Tuning a minibinder against a DUF4440 protein

The target is a protein from Bacteroidota bacteria that contains a DUF4440 domain, a domain of unknown function. The binding site spans a helical stretch, several strands and nearby loops.

Target sequence: MKSSKKLFVKVLLLVVSSASMFAQDKDTEAVKAVLKQYNTAIEKLDVTGTEKLFTSDSKIYESGGNEGSYAHYLEHHLAPEMKAFKSFTFSDYKVAVTVSGEYAFSTETYNYTIVVAKDNKELKRKGIGTSVLKKMNGQWKIMMSHNSSRK

The starting design is a 70-residue minibinder: GPFIFVRIKERRGSRVHVAVDSAGHPKMYFDITVPEDATEDDIAAVVRAALREAIGEDVDDDDFVFMPPE

Here is the predicted structure of the unmutated complex.
């Protein structure tokens, strides 16, 4: 009886631990998928519908500047700026994600190449992005983001 | 990004009216004087000086992007 209770408790603890690890792995992949959806929209030069990827009260920062919510950033900067580009291509992309409960923290590092529409000038930069995401109604959304880049 | 987006709104002889967009700042407008044959690089140099005066930022020449015509 004592030996059977110890075995049952050990098996239950392993099952709970395994389920938590699989749930966290799924959350990590879901967060990466949100970030990928955003980056794909950038590479397509079509950011229509990307508001869904962000919380309504999101806080966006870029190169030390405060852009307000994503809706504000999208309207006043991102969408009009993309009209200046012929192409936008990410390369050497890496992402690290840590999930803690209903929050996730990401660091993205990448290179990008822009071809400017007006004069075909090629611009190459190295970028770092940090984000906080929140799980809301089973969906991960970006609640805060700061990106910067340099030559 | 780090880019300074420039749109030439009007150009009359040596006078150029530009709109300038940069992340973290409201849209800015400058009336600048350049030679009548000034290139976009010449205009960018004058805008760089105007930005330094207006907001205290030293902008890299390689960060300028000229918008296509409207």
């Amino acid at each position: 009886m004592k030996s059977s209770k110890k075995l049952f408790v050990k098996v239950l603890l392993l099952v709970v631990s395994s389920a938590s690890m699989f749930a966290q792995d799924k959350d990590t992949e879901a967060v990466k998928a949100v970030l990928k959806q955003y980056n794909t929209a950038i590479e397509k030069l079509d950011v229509t519908g990307t508001e869904k990827l962000f919380t309504s009260d999101s806080k966006i920062y870029e190169s030390g500047g405060n852009e307000g919510s994503y809706a504000h950033y999208l309207e006043h900067h991102l969408a009009p700026e993309m009209k200046a580009f012929k192409s936008f291509t990410f390369s050497d992309y890496k992402v690290a994600v840590t999930v803690s409960g209903e929050y996730a923290f990401s660091t993205e590092t990448y290179n990008y190449t822009i071809v400017v529409a007006k004069d075909n000038k090629e611009l190459k930069r190295k970028g770092i992005g940090t984000s906080v995401l929140k799980k809301m109604n089973g969906q991960w959304k970006i609640m805060m983001s700061h990106n910067s880049s340099r030559k | 990004g780090p880019f300074i987006f420039v749109r030439i709104k009007e150009r009359r002889g040596s006078r150029v009216h530009v709109a300038v967009d940069s992340a973290g700042h409201p849209k800015m407008y400058f009336d600048i004087t350049v030679p009548e044959d000034a290139t976009e690089d010449d205009i960018a140099a004058v805008v760089r000086a105007a930005l330094r005066e207006a907001i205290g930022e030293d902008v890299d020449d390689d960060d300028f992007v000229f918008m296509p015509p409207e």

The helical side of the target's site includes H76, H77, P80, E81 and A84, followed by F85 in a loop. The strands supply the acidic E62 and E67, the largely hydrophobic Y112, I114, V116 and L123, and the basic R125, while K118 and K151 sit in loops.

All structures and binding effects described here come from computation, and none was measured. Each mutant adds one substitution to the best design so far and is compared with it.

What happens with F3L, in the binder's N-terminal loop? The mutant underperforms in silico and is dropped. F3 rests against the target's Y112, I114, L123 and R125, whereas leucine reaches only L123 and R125, and backbone hydrogen bonds from binder G1 and D62 shift or disappear. The smaller side chain probably leaves part of this patch uncovered.

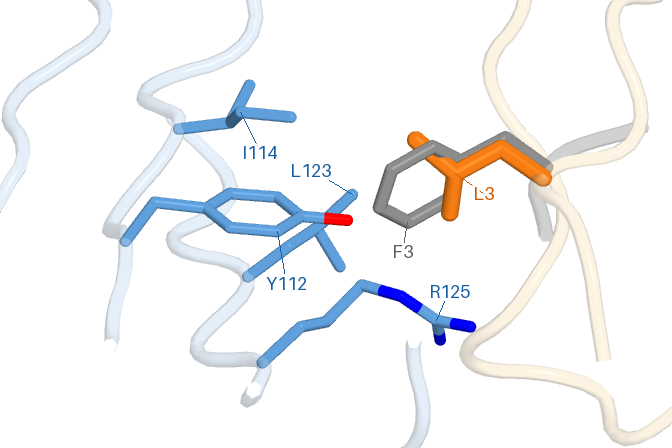
F3L, with the old side chain in gray, the new one in orange, and target residues Y112, I114, L123 and R125 in blue. These views use one predicted model apiece and draw its polar contacts as dashes; only those that persist from model to model count as bonds in the text.

What does G1L do at the tip of the same loop? Predicted binding is about the same, so glycine stays. Leucine keeps the backbone hydrogen bond to target E62, adds others to Y73 and E81, and lies against F85 and F88. The contacts do not explain why these additions bring no gain.

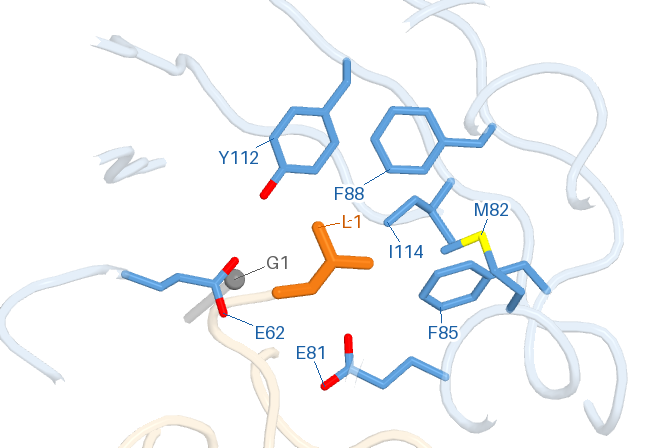
G1L, shown with target residues including E62, E81, F85 and F88.

How does P2Y, next along the loop, fare? It is expected to hurt and is not kept. Proline only grazes the target's S63, Y112, R125 and S149. Tyrosine settles against S63, while binder D21 ends up near the similarly charged target E81. That repulsion, or the loss of proline's stiffness, may outweigh the new packing.

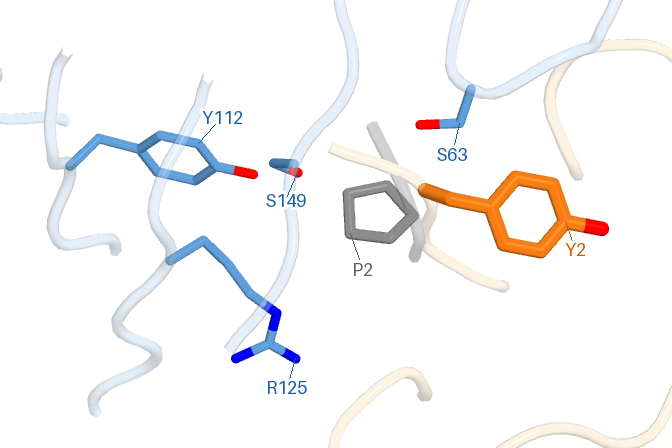
P2Y beside target residues S63, Y112, R125 and S149.

Does D21H, on the binder's second strand, make a difference? It is predicted to be tolerated, with no real gain, and is left behind. Aspartate has no lasting target contact. Histidine leans on target E81, but binder M67 comes away from target A84, so the changes may cancel.

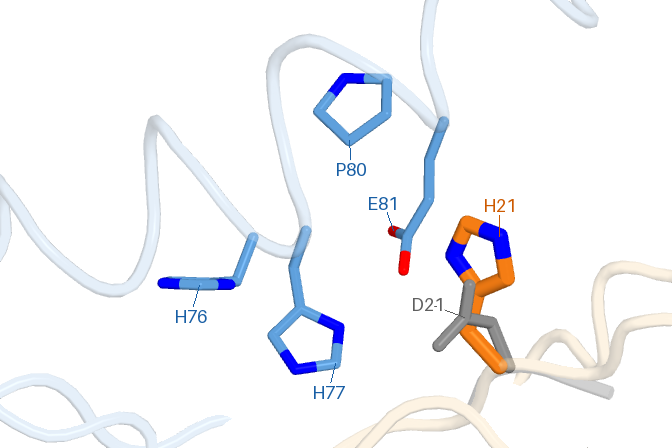
D21H with target residues H76, H77, P80 and E81.

What if F3R puts a charge in the N-terminal loop? This mutant is expected to be a far weaker binder, and phenylalanine stays. Arginine still touches target I114 and L123, forms a salt bridge with E62 and hydrogen bonds to Y112. However, the ring's packing against Y112 and R125 is gone, and binder F5 loses target A84. The new polar bonds seem a poor exchange for an aromatic ring, especially with the target's positive R125 nearby.

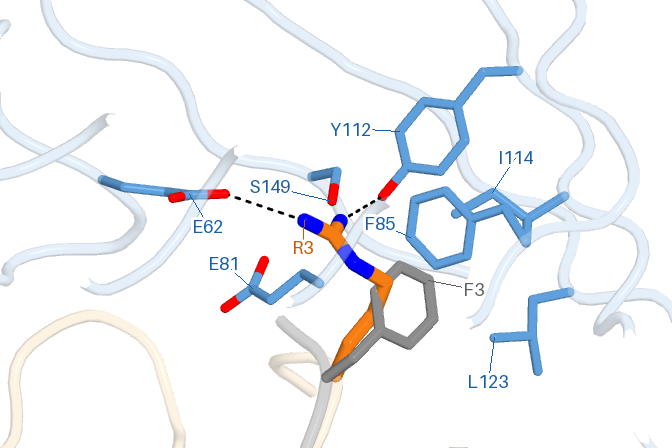
F3R among target residues including E62, Y112, I114 and L123.

How does M67W play out in the binder's C-terminal loop? By the model, the mutant is less likely to bind, so it is discarded. Methionine touches target A84. Tryptophan keeps that contact, packs against P80 and hydrogen bonds to the P80 backbone. These contacts offer no clear reason for the decline, though the bulky ring may be awkward to accommodate.

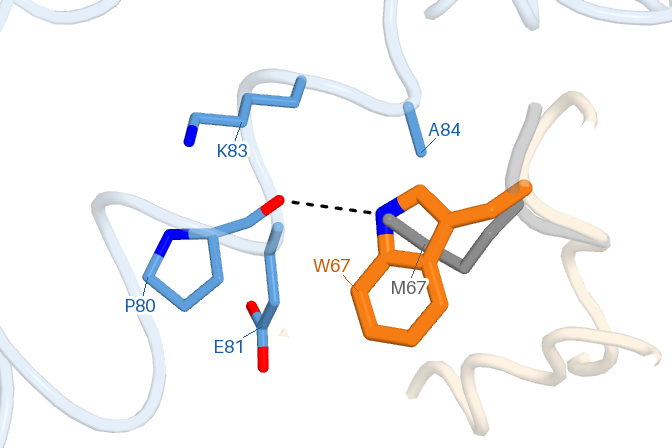
M67W next to target residues P80, E81, K83 and A84.

What about F3Y, which adds just a hydroxyl to the ring? It is predicted to be damaging and is not carried forward. Tyrosine keeps all of phenylalanine's packing partners and gains a hydrogen bond to target Y112. Around it, the target's R125 trades backbone partners, binder G1 loses its bond to target E62, and binder D60 loses its salt bridge to target K151. Making room for the hydroxyl appears to unsettle neighboring interactions.

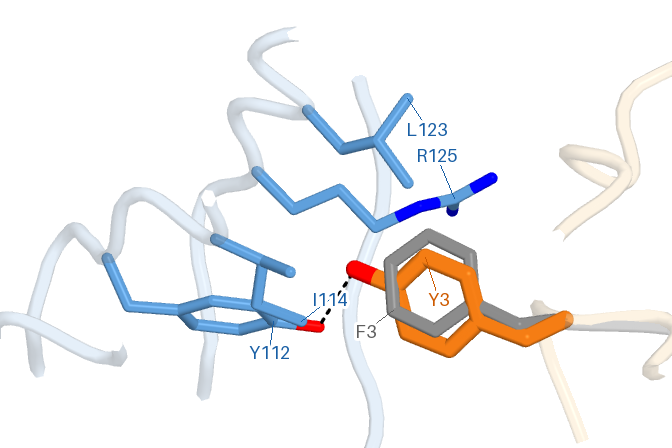
F3Y with target residues Y112, I114, L123 and R125.

What comes of E40D, in the binder's first helix? The mutant outperforms the starting design in silico and becomes the best design so far. Glutamate packs against target K118 and forms a salt bridge with it, but also sits near the negative D119. The shorter aspartate gives up the packing and keeps the salt bridge without that close approach, which probably eases repulsion. Elsewhere, binder M67 picks up contact with target K83.

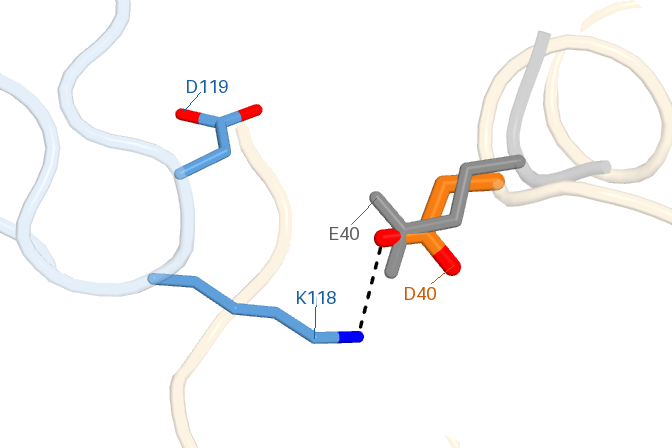
E40D alongside target residues K118 and D119.

How does the opposite exchange, D62E, go in a binder loop? Expected binding is essentially unchanged, and aspartate is retained. Either residue packs against target K151, forms a salt bridge with it and makes a backbone hydrogen bond to R125. Binder P2 gains contact with target S149, to no evident effect. The flexible lysine can presumably meet an acid of either length.

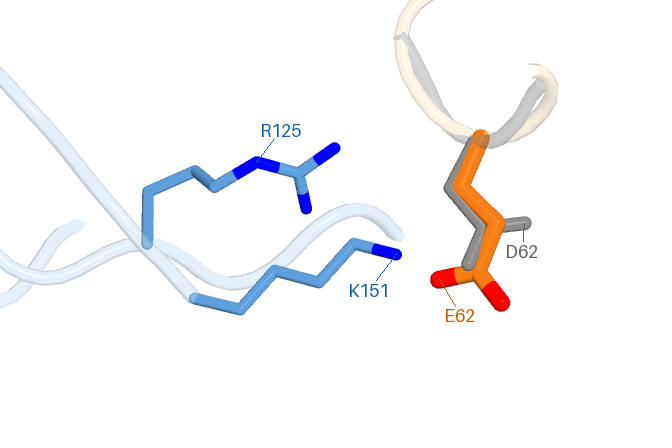
Binder D62E with target residues R125 and K151.

What does F5R do on the binder's first strand? It is expected to hurt badly and is rejected. Phenylalanine lies against the target's E81, A84 and F85. Arginine still touches E81 but turns toward H77 and hydrogen bonds to the backbone of H76. Leaving the nonpolar A84 and F85 is the likely cost, even though binder F3 now reaches F85.

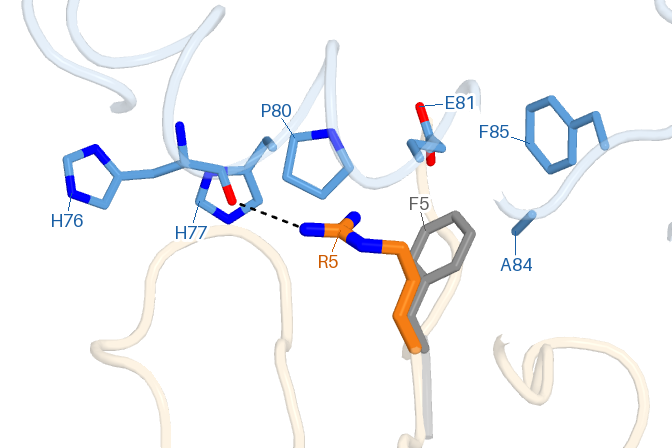
F5R with target residues H76, H77, P80, E81, A84 and F85.

Does A49V, in the binder's first helix, matter? The mutant performs about equally in silico, so alanine remains. Neither residue makes sustained contact with the target, which probably explains the indifference. Binder A23 loses its contact with target E62 at no apparent cost.

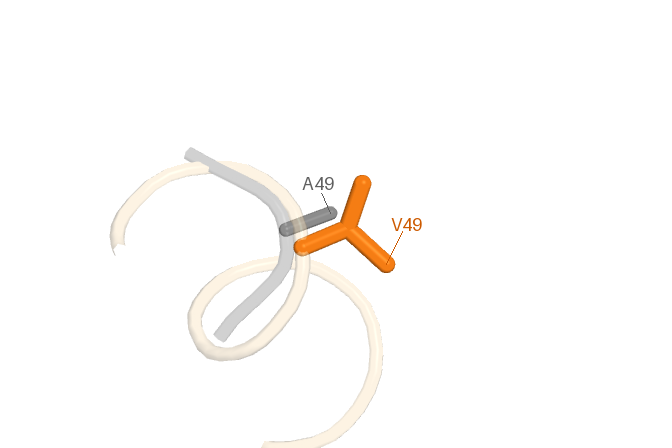
A49V, with no target residue close enough to be drawn.

What happens when A23S adds a hydroxyl to a binder loop? The substitution is predicted to be neutral and is not adopted. Alanine rests against target E62, while serine hydrogen bonds to E62 and E67. Those bonds may only repay the cost of taking the polar groups away from water.

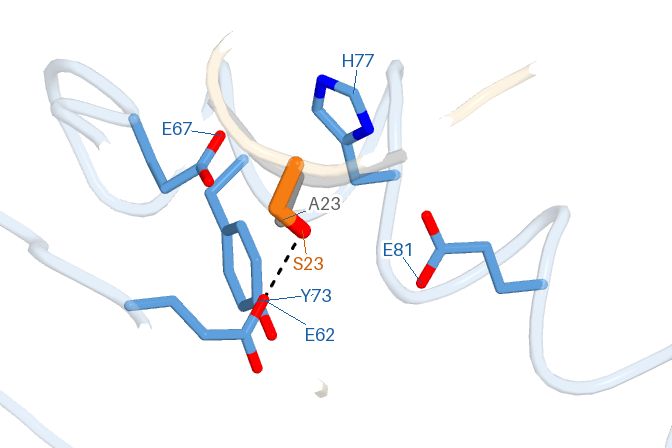
A23S near target residues E62, E67, Y73, H77 and E81.

Back on the binder's second strand, how does D21L fare? It is predicted to be advantageous and joins E40D in the best design so far. Aspartate only brushes target H76, whereas leucine packs against P80 and E81. New backbone hydrogen bonds link binder G1 to target S63 and binder H25 to target H77, although binder M67 leaves target K83. Histidine also removed the negative charge here without a predicted gain, so leucine's nonpolar fit against the helix probably matters.

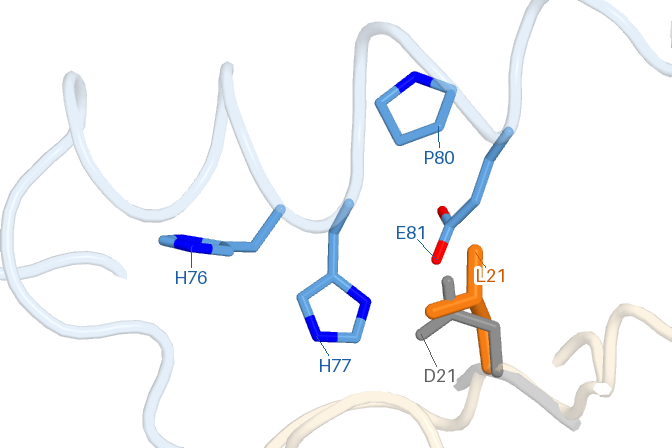
D21L with target residues H76, H77, P80 and E81.

What is the effect of P69D, near the binder's C-terminus? By the model, the mutant is about as likely to bind, and proline stays. Proline has no stable target contact, and aspartate only skims target K118. A charge on this tail may be too loosely placed to form a useful salt bridge.

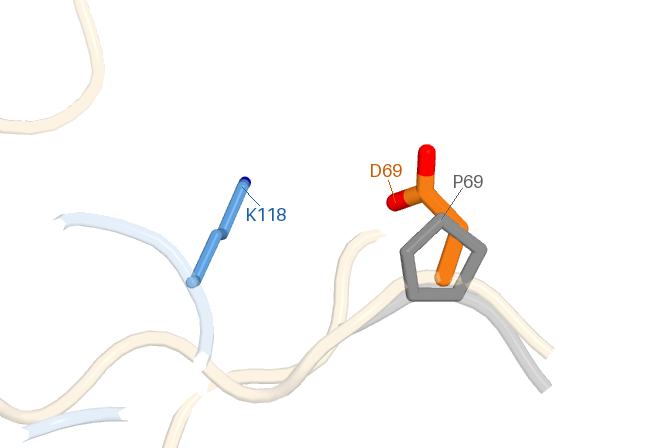
P69D with target residue K118.

And S22L, in the loop just after binder L21? This mutant is expected to be a weaker binder and is set aside. Both side chains make only glancing contact with target H77. Elsewhere, binder D63 gains a salt bridge to target K151, but binder G1, A23 and D62 lose their contacts with target S63, E62 and R125, respectively. The effect looks indirect, perhaps through a change in loop shape.

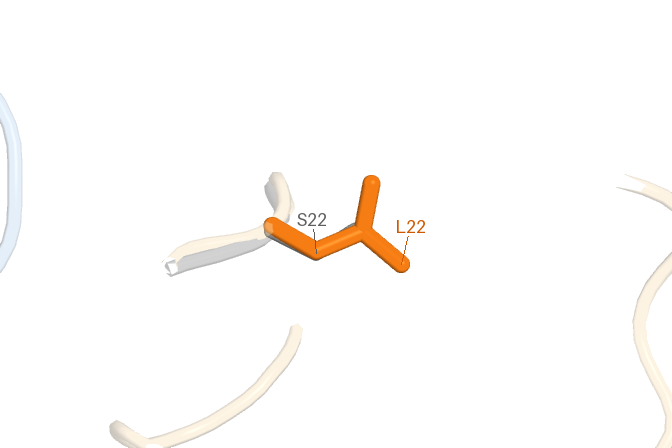
S22L, with no target residue near enough to be shown.

What does V65Y do on the binder's fourth strand? It is predicted to be severely damaging, so valine is kept. Valine sits against target V116, but with tyrosine the binder cannot be placed reliably, leaving no new contacts to interpret. One possibility is that the ring is too large for the space.

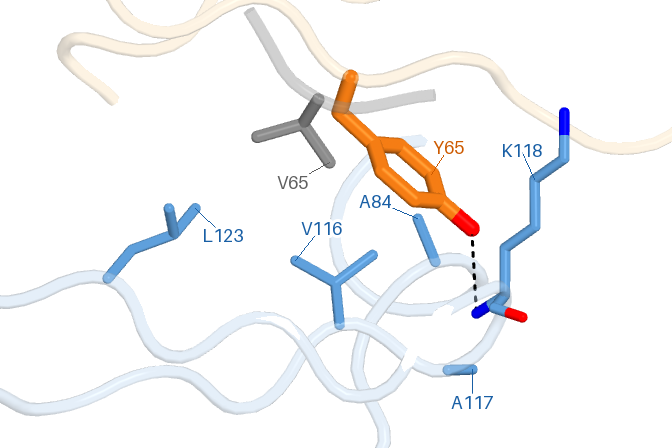
V65Y with target residues A84, V116, A117, K118 and L123.

How does F66Y, on the same strand, turn out? It underperforms by a wide margin in silico and is dropped. Phenylalanine makes only faint contact with target V116 and K118, as does tyrosine, which also grazes A84. Farther away, binder G1, L21 and A23 lose their contacts with target S63, E81 and E62, respectively. The local contacts explain little, but the hydroxyl may disturb the binder's own packing.

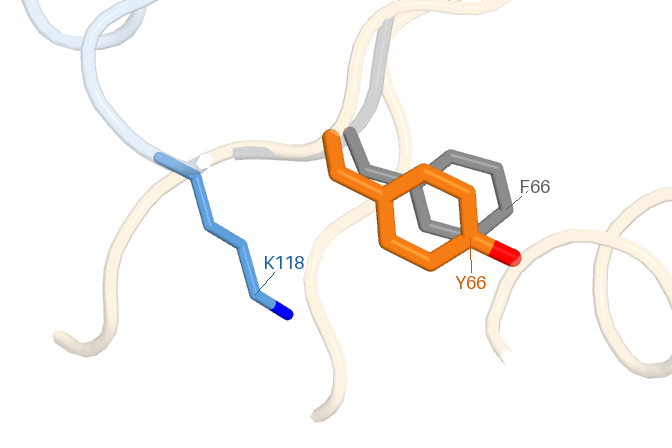
F66Y beside target residue K118.

The best design overall carries D21L and E40D. It is expected to be a far stronger binder than the starting design, and its interface is predicted with confidence.

Final sequence: GPFIFVRIKERRGSRVHVAVLSAGHPKMYFDITVPEDATDDDIAAVVRAALREAIGEDVDDDDFVFMPPE

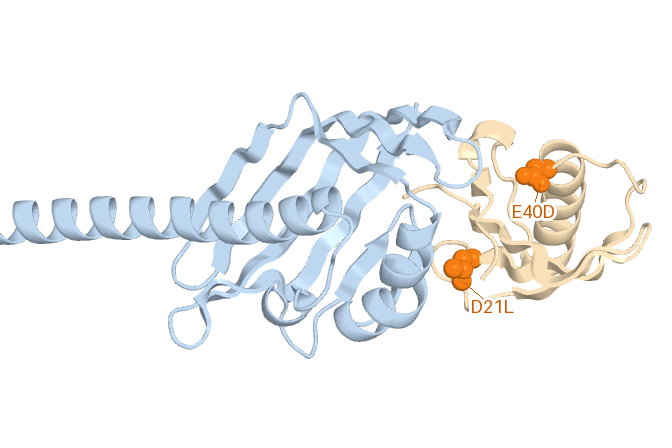
The whole final complex, with the target in pale blue, the binder in pale orange and the side chains from D21L and E40D as orange spheres.

For this target, the predictions favor nonpolar side chains on both parts of the site. Binder position 3 covers the target's Y112, I114, L123 and R125, and phenylalanine suits it better than leucine, tyrosine or arginine. On the helical side, the model favors phenylalanine at position 5, against target E81, A84 and F85, and leucine at position 21, against P80 and E81. A compact valine at position 65 meets target V116.

Around these contacts, the favored design pairs acids with the target's basic residues. Position 40 does better with a short aspartate, which reaches target K118 while staying clear of D119. Position 62 accepts either acid opposite target K151, and binder D63 pairs with target R125, though it was never varied.

The predictions argue against arginine at binder positions 3 and 5, and against the larger side chains tried at 2, 22, 65, 66 and 67, even where the original residue hardly meets the target. Extra contacts alone often bring no predicted benefit. The model favors substitutions that add nonpolar packing or ease a charge conflict while leaving the two phenylalanine anchors and the surrounding backbone hydrogen bonds in place.